Q: The target is the endoribonuclease YbeY from Bdellovibrionales, and the binder is a nanobody, numbered sequentially rather than by an antibody scheme.

Target sequence: MEILFVNKTKTEIPETFLMDWSEAIVSSLVERDVLIPSEVEELVAVFVDEEKIRELNLNFRSKDKATDVLSFAPVEESSLGELVFCIEVIRENAKEHKLSFEQELAYMYLHGVLHLLGFEHETNEEDAKEMFDLQDSIFENLSGQFF

Starting nanobody: QVQLQESGGGLVAAGGSLRLSCAASGNNFGLYNFGWYRQAPGKERELVASITVAGVPKYADSVKGRFTISRDNAKNTVYLAMASLKPEDTAVYYCAARKAQLFYGLRPGRSPPDYWGQGTQVTVSS

Predicted structure:
């Protein structure tokens, strides 16, 4: 599964880091028997400004505020979907969490991938626990290699 | 509900350029992914280019590097800039809209686009 980067901002993104992180995540998911459909060849990572992600968040979640990531369903079978990130919100959250930008981005990327695989955290506490337990387990296991 | 109206078609010499526009009326332009399709005489309609709500374009192999799709949410308009046109690009071009979905698996199988325009003719002379 390849990552297609679409940067609609003037800020540089750490593409090599995200590619390496994505490969490690995919390997960890396979080891845990989380299935990625065999027809999937790519995932799209889109980076936008606060104004754009606020617009999307309002249109699709009815929340008129910026968010760090949104996950959109694929338009074709070879795609896992689209992750839309806001660099500015990720930076703010990294400061609040006392993490580096790369650590916060890595966490949000993992979160977005789990969404595209069908995990949820907004419908009930059991599904939220399942998603966050998996997310945190993967992040902790891989952190020694990347941070 | 969305209504789509294409414009900008016409006759152009090979190697020339055209810019198609698709004006969308109605509510909720920002909820839709858009595509340009074309249909040559005696052939099936084919997807030429698409653009998502996040602004991510995709192209058929036959037009990569020559065509550019874009959207302007402030003007409720989708564009197809066509350069280096060839006689085989001759077709009726259709704008189409499909509602974007935030979560995977909520969309019915391979359904057609939700809305279609009436089409605009592009003719490329050799």
């Amino acid at each position: 599964m390849e990552i297609l980067f679409v940067n609609k901002t003037k800020t540089e993104i750490p593409e090599t880091f995200l590619m390496d992180w994505s490969e490690a995540i995919v390997s960890s998911l396979v080891e845990r028997d989380v299935l990625i459909p065999s027809e999937v060849e790519e995932l799209v990572a889109v980076f936008v400004d606060e104004e754009k992600i606020r617009e999307l968040n309002l249109n699709f979640r009815s929340k008129d505020k910026a968010t760090d990531v949104l996950s959109f369903a694929p338009v074709e079978e070879s795609s896992l979907g689209e992750l839309v990130f806001c660099i500015e919100v990720i930076r703010e959250n990294a400061k609040e969490h006392k993490l580096s930008f790369e650590q916060e981005l890595a966490y949000m990327y993992l979160h977005g991938v789990l969404h595209l695989l069908g995990f949820e955290h907004e419908t009930n506490e059991e599904d939220a626990k399942e998603m966050f337990d998996l997310q945190d387990s993967i992040f902790e296991n891989l952190s020694g290699q990347f941070f | 509900q969305v209504q789509l109206q294409e414009s900008g078609g016409g006759l152009v010499a090979a190697g020339g350029s055209l810019r198609l526009s698709c004006a969308a009326s109605g509510n909720n332009f920002g909820l839709y992914n858009f595509g340009w399709y074309r249909q040559a005489p005696g052939k099936e309609r084919e997807l030429v280019a698409s653009i998502t709500v996040a602004g991510v374009p995709k192209y058929a192999d036959s037009v990569k590097g020559r065509f550019t799709i874009s959207r302007d949410n402030a003007k409720n308009t989708v564009y197809l800039a066509m350069a280096s046109l060839k006689p085989e690009d001759t077709a009726v071009y259709y704008c189409a809209a499909r509602k974007a979905q935030l979560f995977y698996g909520l969309r019915p199988g391979r359904s057609p686009p939700d809305y279609w325009g009436q089409g605009t003719q592009v003719t490329v002379s050799s």

How does the starting design sit?

A: All structures and outcomes here come from computation, not experiment. The binder's CDR2 lies against the target's strands, with Val56 on target Val6, Val44 and Val46, and Thr52 hydrogen bonding to target Glu82. Leu31 in CDR1, Val53 in CDR2, and Ala100 and Leu102 in CDR3 gather around Phe60 on a target helix. Binder Phe103 rests on target His115, while binder Lys58 and Arg110 form salt bridges with target glutamates. This design is the initial baseline, and each new design is built on the baseline and compared with it.

Q: What happens with A100L and L102F in CDR3?

A: The design ranks far worse. Originally both residues touch target Phe60, and binder Leu102 also reaches target Arg61, Leu70 and Phe72. With both enlarged, the nanobody has no reliable predicted placement. Crowding is plausible, but neither mutation can be singled out.

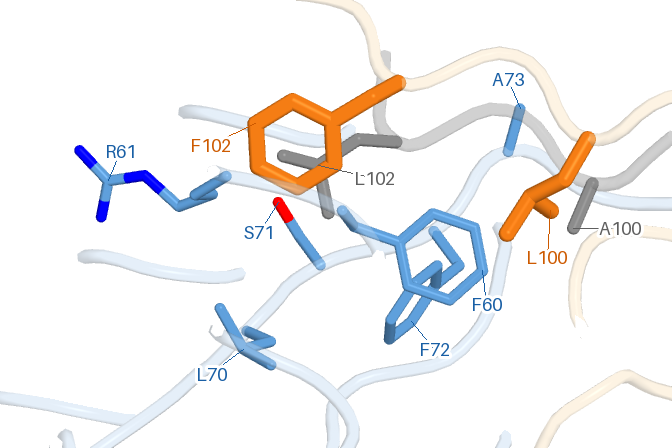
A100L and L102F near target Phe60, Arg61 and Phe72, with old side chains gray, new ones orange and target residues blue. In every panel, a dashed line is a polar contact in that particular model; the discussion ignores those that don't recur across predictions.

Q: And Y104F, in the same loop?

A: The ranking is essentially unchanged, and the baseline stays. The tyrosine only grazes target Ala73, and the phenylalanine only grazes target Glu120, so the deleted hydroxyl seems to matter little.

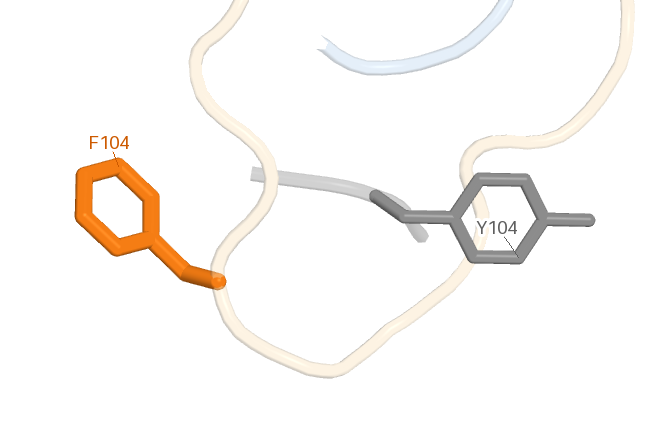
Y104F, with the old binder overlaid on the new pose and no target residue close enough to draw.

Q: What does G30F do in CDR1?

A: The modelled interface deteriorates. Like the glycine, the ring merely brushes target Asn59 and Phe60, now also skimming Glu55. New contacts form with the target loop at Val75 and Glu77, but the binder's framework Asn73 loses its hydrogen bond to target Glu55. The bulk may shift the nanobody without finding a pocket.

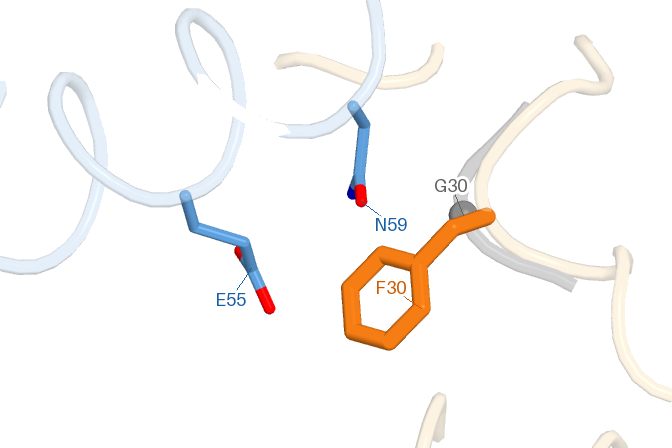
G30F beside target Glu55 and Asn59.

Q: How about T52H in CDR2?

A: It is predicted to bind far worse. Histidine keeps the threonine's hydrogen bond and packing with target Glu82 and adds contact with target Phe72, but binder Val56 comes off Glu82. The ring probably takes too much room, a cost that the hydrogen bond cannot offset.

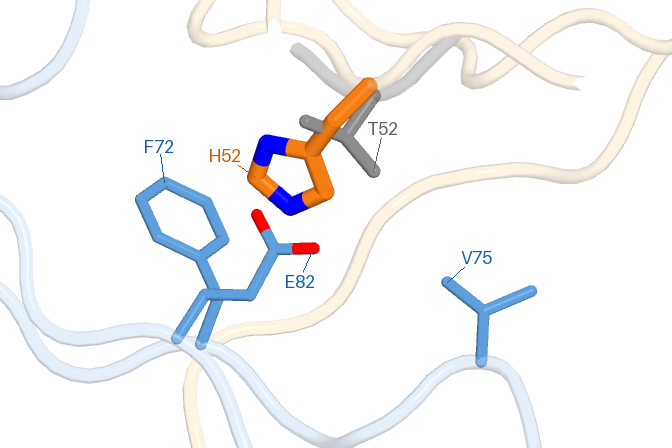
T52H among target Phe72, Val75 and Glu82.

Q: What comes of P57A, further along CDR2?

A: The modelled interface improves, and this becomes the baseline. Neither proline nor alanine has a lasting contact with the target, but nearby binder Ala54 now packs against target Val84. Removing proline's backbone constraint may let the loop settle more closely on the strands.

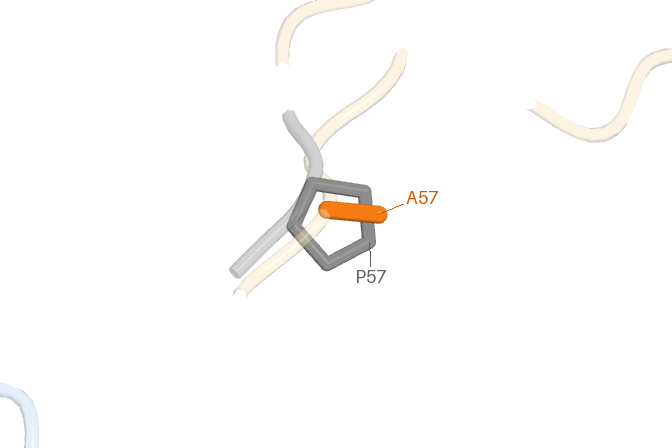
P57A, with no target residue near enough to show.

Q: With P57A in place, what about A100G and R107I in CDR3?

A: Together they rank far worse. Glycine loses most of the alanine's contact with target Phe60. Binder Arg107 packs on target Leu80 and hydrogen bonds to its backbone, whereas isoleucine, lacking a side-chain donor, holds nothing steadily. Binder Ala54 also leaves target Val84. Either mutation could be responsible.

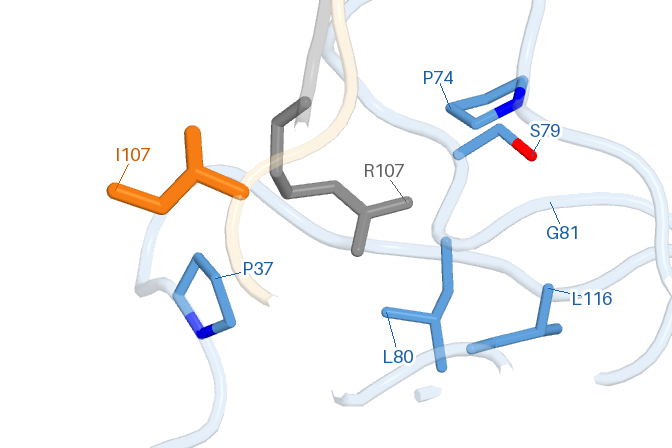
R107I near target Pro74, Ser79 and Leu80.

Q: How does F103W fare in CDR3?

A: Predicted binding is worse. Phenylalanine packs against target Ser71, Ala73, His115 and Leu116. Tryptophan keeps the main-chain hydrogen bond to Ser71 but loses that packing, suggesting that its larger ring system does not fit the same recess.

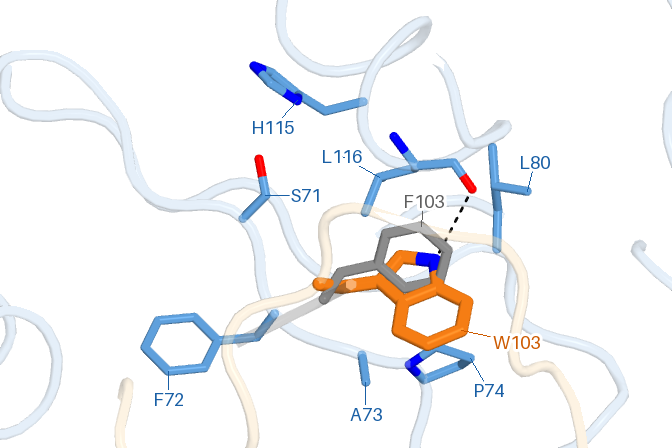
F103W with target Ser71, Ala73, His115 and Leu116.

Q: And G30V in CDR1 with A54D in CDR2?

A: The modelled interface deteriorates sharply. Valine, like glycine, only skims target Asn59 and Phe60. Aspartate still touches target Val84, as alanine does, but brings a negative charge close to target Glu82. Binder Val53 loses its backbone hydrogen bond to target Lys52, and binder Pro108 leaves target Pro74. Repulsion is a likely contributor, though A54D is not tested alone.

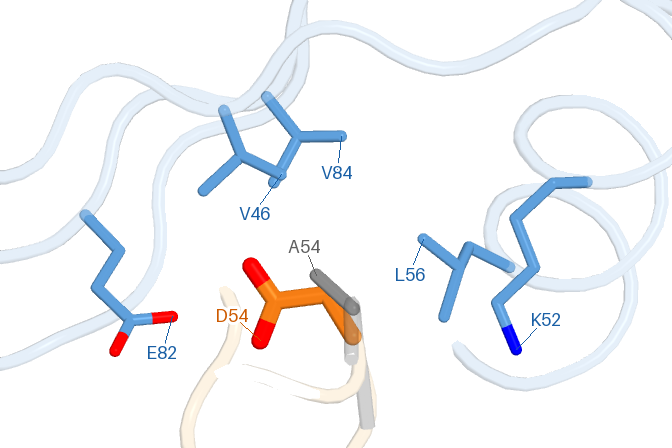
A54D near target Lys52, Glu82 and Val84.

Q: What do L102R and F103V do in CDR3?

A: This design ranks worse. Arginine keeps the leucine's contacts with target Phe60 and Arg61 and gains a salt bridge to target Glu122, but it loses target Phe72 and sets a positive charge beside Arg61. Valine gives up the phenylalanine's packing and its backbone bond to target Ser71, just grazing Ala73. The salt bridge apparently cannot repay these combined losses.

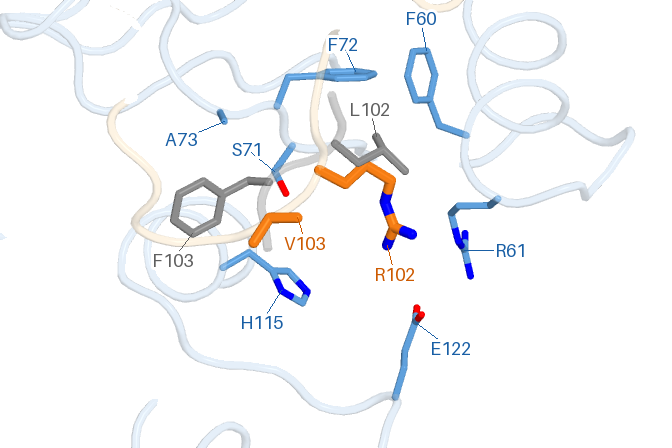
L102R and F103V near target Phe60, Arg61, Phe72 and Glu122.

Q: What about replacing glycines in CDR1 and CDR2, with G30P and G55L?

A: The pair is predicted to bind worse. Proline remains as marginal as glycine against target Asn59 and Phe60. Leucine preserves the backbone hydrogen bond to target Lys8 and adds packing on target Lys52, while binder Ala54 loses target Val84. Either loop may need glycine's backbone freedom, but the contacts cannot settle this.

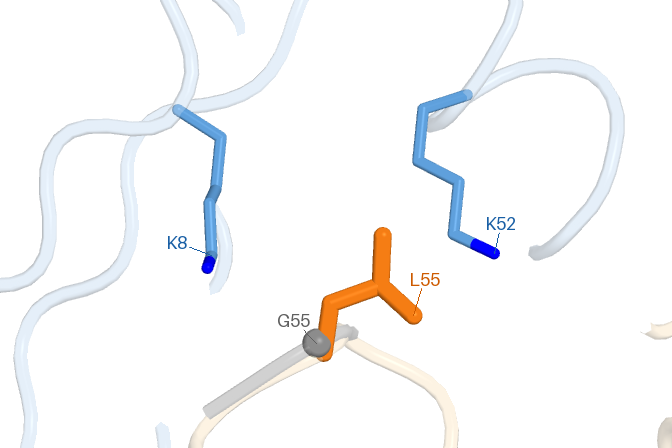
G55L beside target Lys8 and Lys52.

Q: How do T52R in CDR2 and Q101M in CDR3 turn out?

A: They rank much worse. Methionine retains the glutamine's main-chain bond to target Ala73. Arginine replaces the threonine's hydrogen bond to target Glu82 with a salt bridge and also bonds to the Ala73 backbone. Yet binder Val56 loses Glu82, as it does with T52H. That hints again at limited room at binder position 52, although Q101M may contribute.

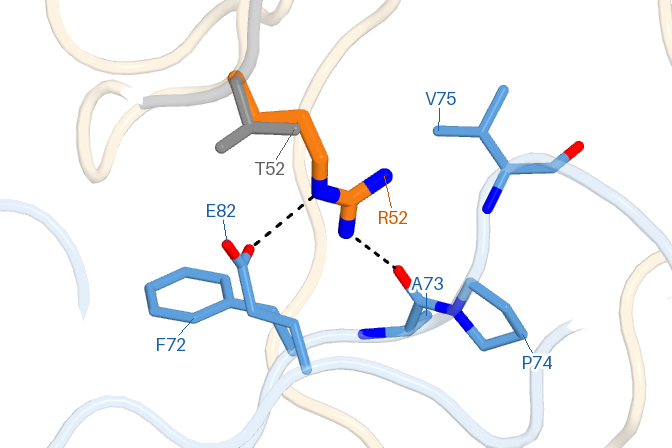
T52R with target Phe72, Ala73 and Glu82.

Q: And L31I in CDR1 with Y104D in CDR3?

A: The design is predicted to bind better and becomes the baseline. Isoleucine packs on target Asn59 and Phe60 just as leucine does. Aspartate lightly touches target Glu120, where tyrosine has no stable contact here. Elsewhere, binder Ala100 gains target Phe72, and binder Arg110 packs on target Glu77. CDR3 may be seated more snugly, but the credit cannot be divided between the mutations.

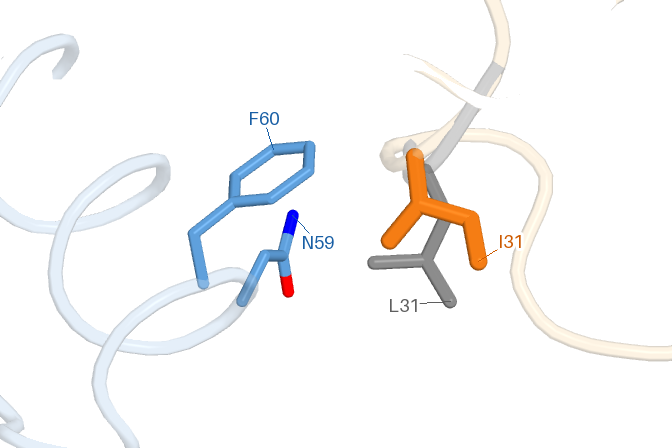
L31I against target Asn59 and Phe60.

Q: With those carried forward, what do R98K and F103V do in CDR3?

A: The modelled interface deteriorates. Lysine loses the arginine's faint touch on target Val75. Valine keeps the backbone bond to target Ser71 and contact with Ala73 and Leu116, and adds packing on Ser71 and Phe72, but it falls short of target His115. Binder Pro108 also leaves target Pro74. The shorter reach may matter, though R98K complicates the reading.

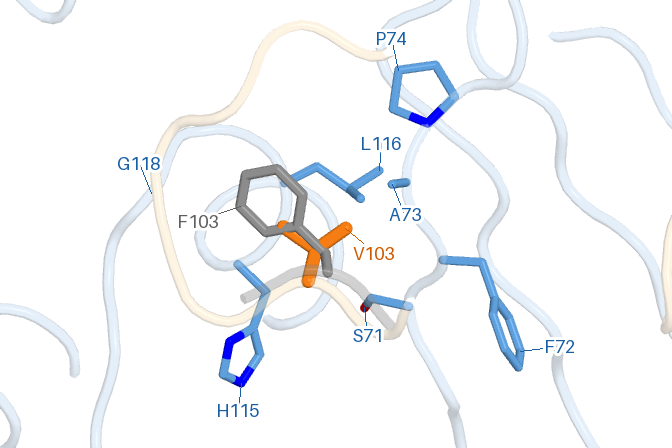
F103V among target Ser71, Phe72, His115 and Leu116.

Q: What is the effect of R107P in CDR3?

A: It ranks worse. In this baseline, the arginine hydrogen bonds to the backbone of target Glu77, Ser79 and Leu80. Proline cannot donate hydrogen bonds and makes no persistent contact, so the mutation probably releases a tether to that target loop.

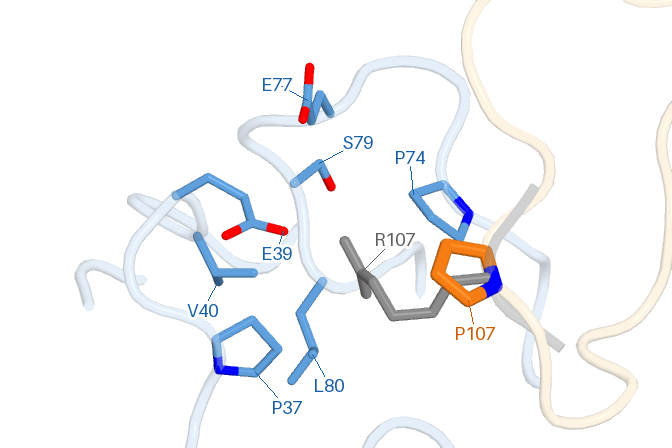
R107P near target Glu77, Ser79 and Leu80.

Q: And F103I?

A: Binding is predicted to be worse. Isoleucine behaves like the valine paired with R98K, keeping the backbone bond and gaining packing on target Ser71 and Phe72 while losing target His115. Binder Pro108 again parts from target Pro74. This single mutation suggests that hydrophobicity is not enough, and that phenylalanine's shape and reach count.

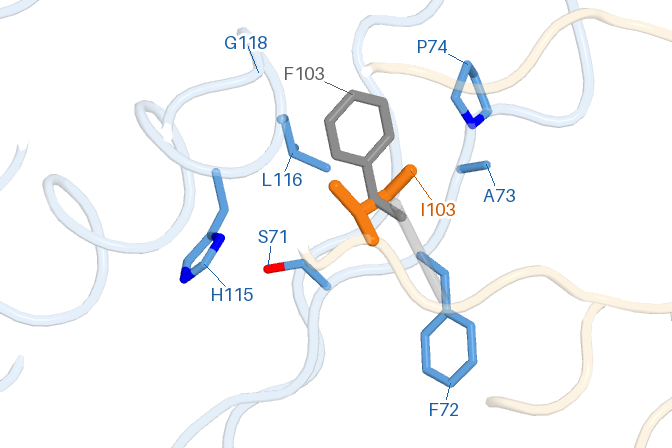
F103I among target Ser71, Phe72, His115 and Leu116.

Q: What if F103V and R107P are combined?

A: The combination ranks worse. Valine misses target His115, proline drops the arginine's bonds to the target loop, and binder Pro108 loses target Pro74. Binder Asp104 also comes near the similarly charged target Glu122. Since R107P is unfavorable alone, the valine's share is uncertain.

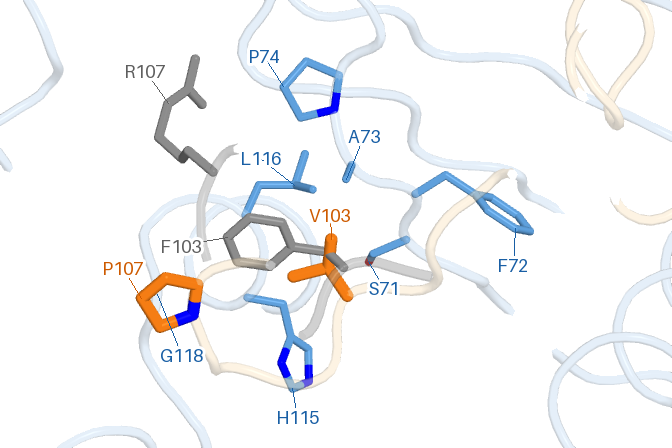
F103V, from the design with R107P, near target Phe72, His115 and Leu116.

Q: And F103V with L106G, also in CDR3?

A: Predicted binding is about the same, so the baseline stays. Valine again trades target His115 for Ser71 and Phe72. Glycine brushes target Glu120, whereas leucine has no regular partner. Binder Asp104 nears target Glu122, and contacts with target Pro74, Glu77 and Ser79 are lost. These changes do not explain the even result; glycine's flexibility might compensate.

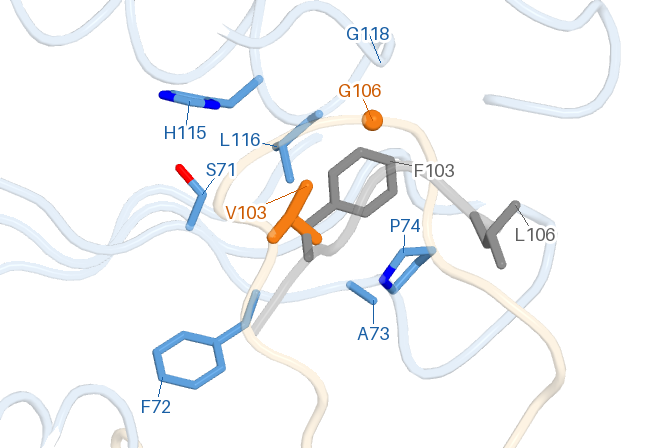
F103V, from the design with L106G, near target Phe72, His115 and Leu116.

Q: Which design is best overall?

A: The one carrying L31I, P57A and Y104D. It ranks better than the start, and its interface is predicted with confidence.

Final nanobody: QVQLQESGGGLVAAGGSLRLSCAASGNNFGIYNFGWYRQAPGKERELVASITVAGVAKYADSVKGRFTISRDNAKNTVYLAMASLKPEDTAVYYCAARKAQLFDGLRPGRSPPDYWGQGTQVTVSS

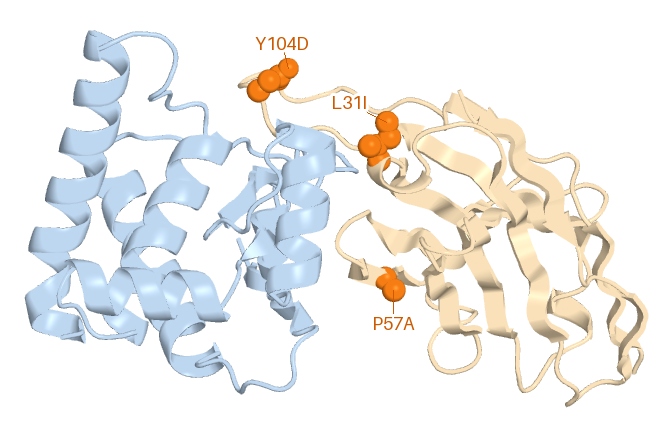
The whole final complex, with the target pale blue, the binder pale orange and side chains that differ from the start as orange spheres.

Q: What does this target want from a binder?

A: The predictions favor closely fitted nonpolar side chains around target Phe60 and Phe72, supplied by binder Ile31, Val53, Ala100 and Leu102. Against the target's strands, they favor a compact CDR2, with small, polar Thr52 at target Glu82, uncharged Ala54 on target Val84, Val56 on the other target valines, and alanine rather than proline at binder position 57. Binder Lys58 pairs with target Glu42 and Glu76.

In CDR3, binder Gln101 and Phe103 bond through their backbones to target Ala73 and Ser71. Phenylalanine, which reaches target His115, is the preferred side chain at 103, though valine breaks even alongside L106G. Binder position 107 favors arginine, a long donor that reaches the target's loop backbone, while 104 tolerates quite different side chains.

The predictions discourage bulk at binder positions 30 and 52, tryptophan or isoleucine at 103, and proline at 107. With less certainty, because the mutations come in pairs, they also discourage enlarging 100 and 102 together and placing like charges beside target Glu82 or Arg61. A new salt bridge does not rescue the designs here that also lose existing packing.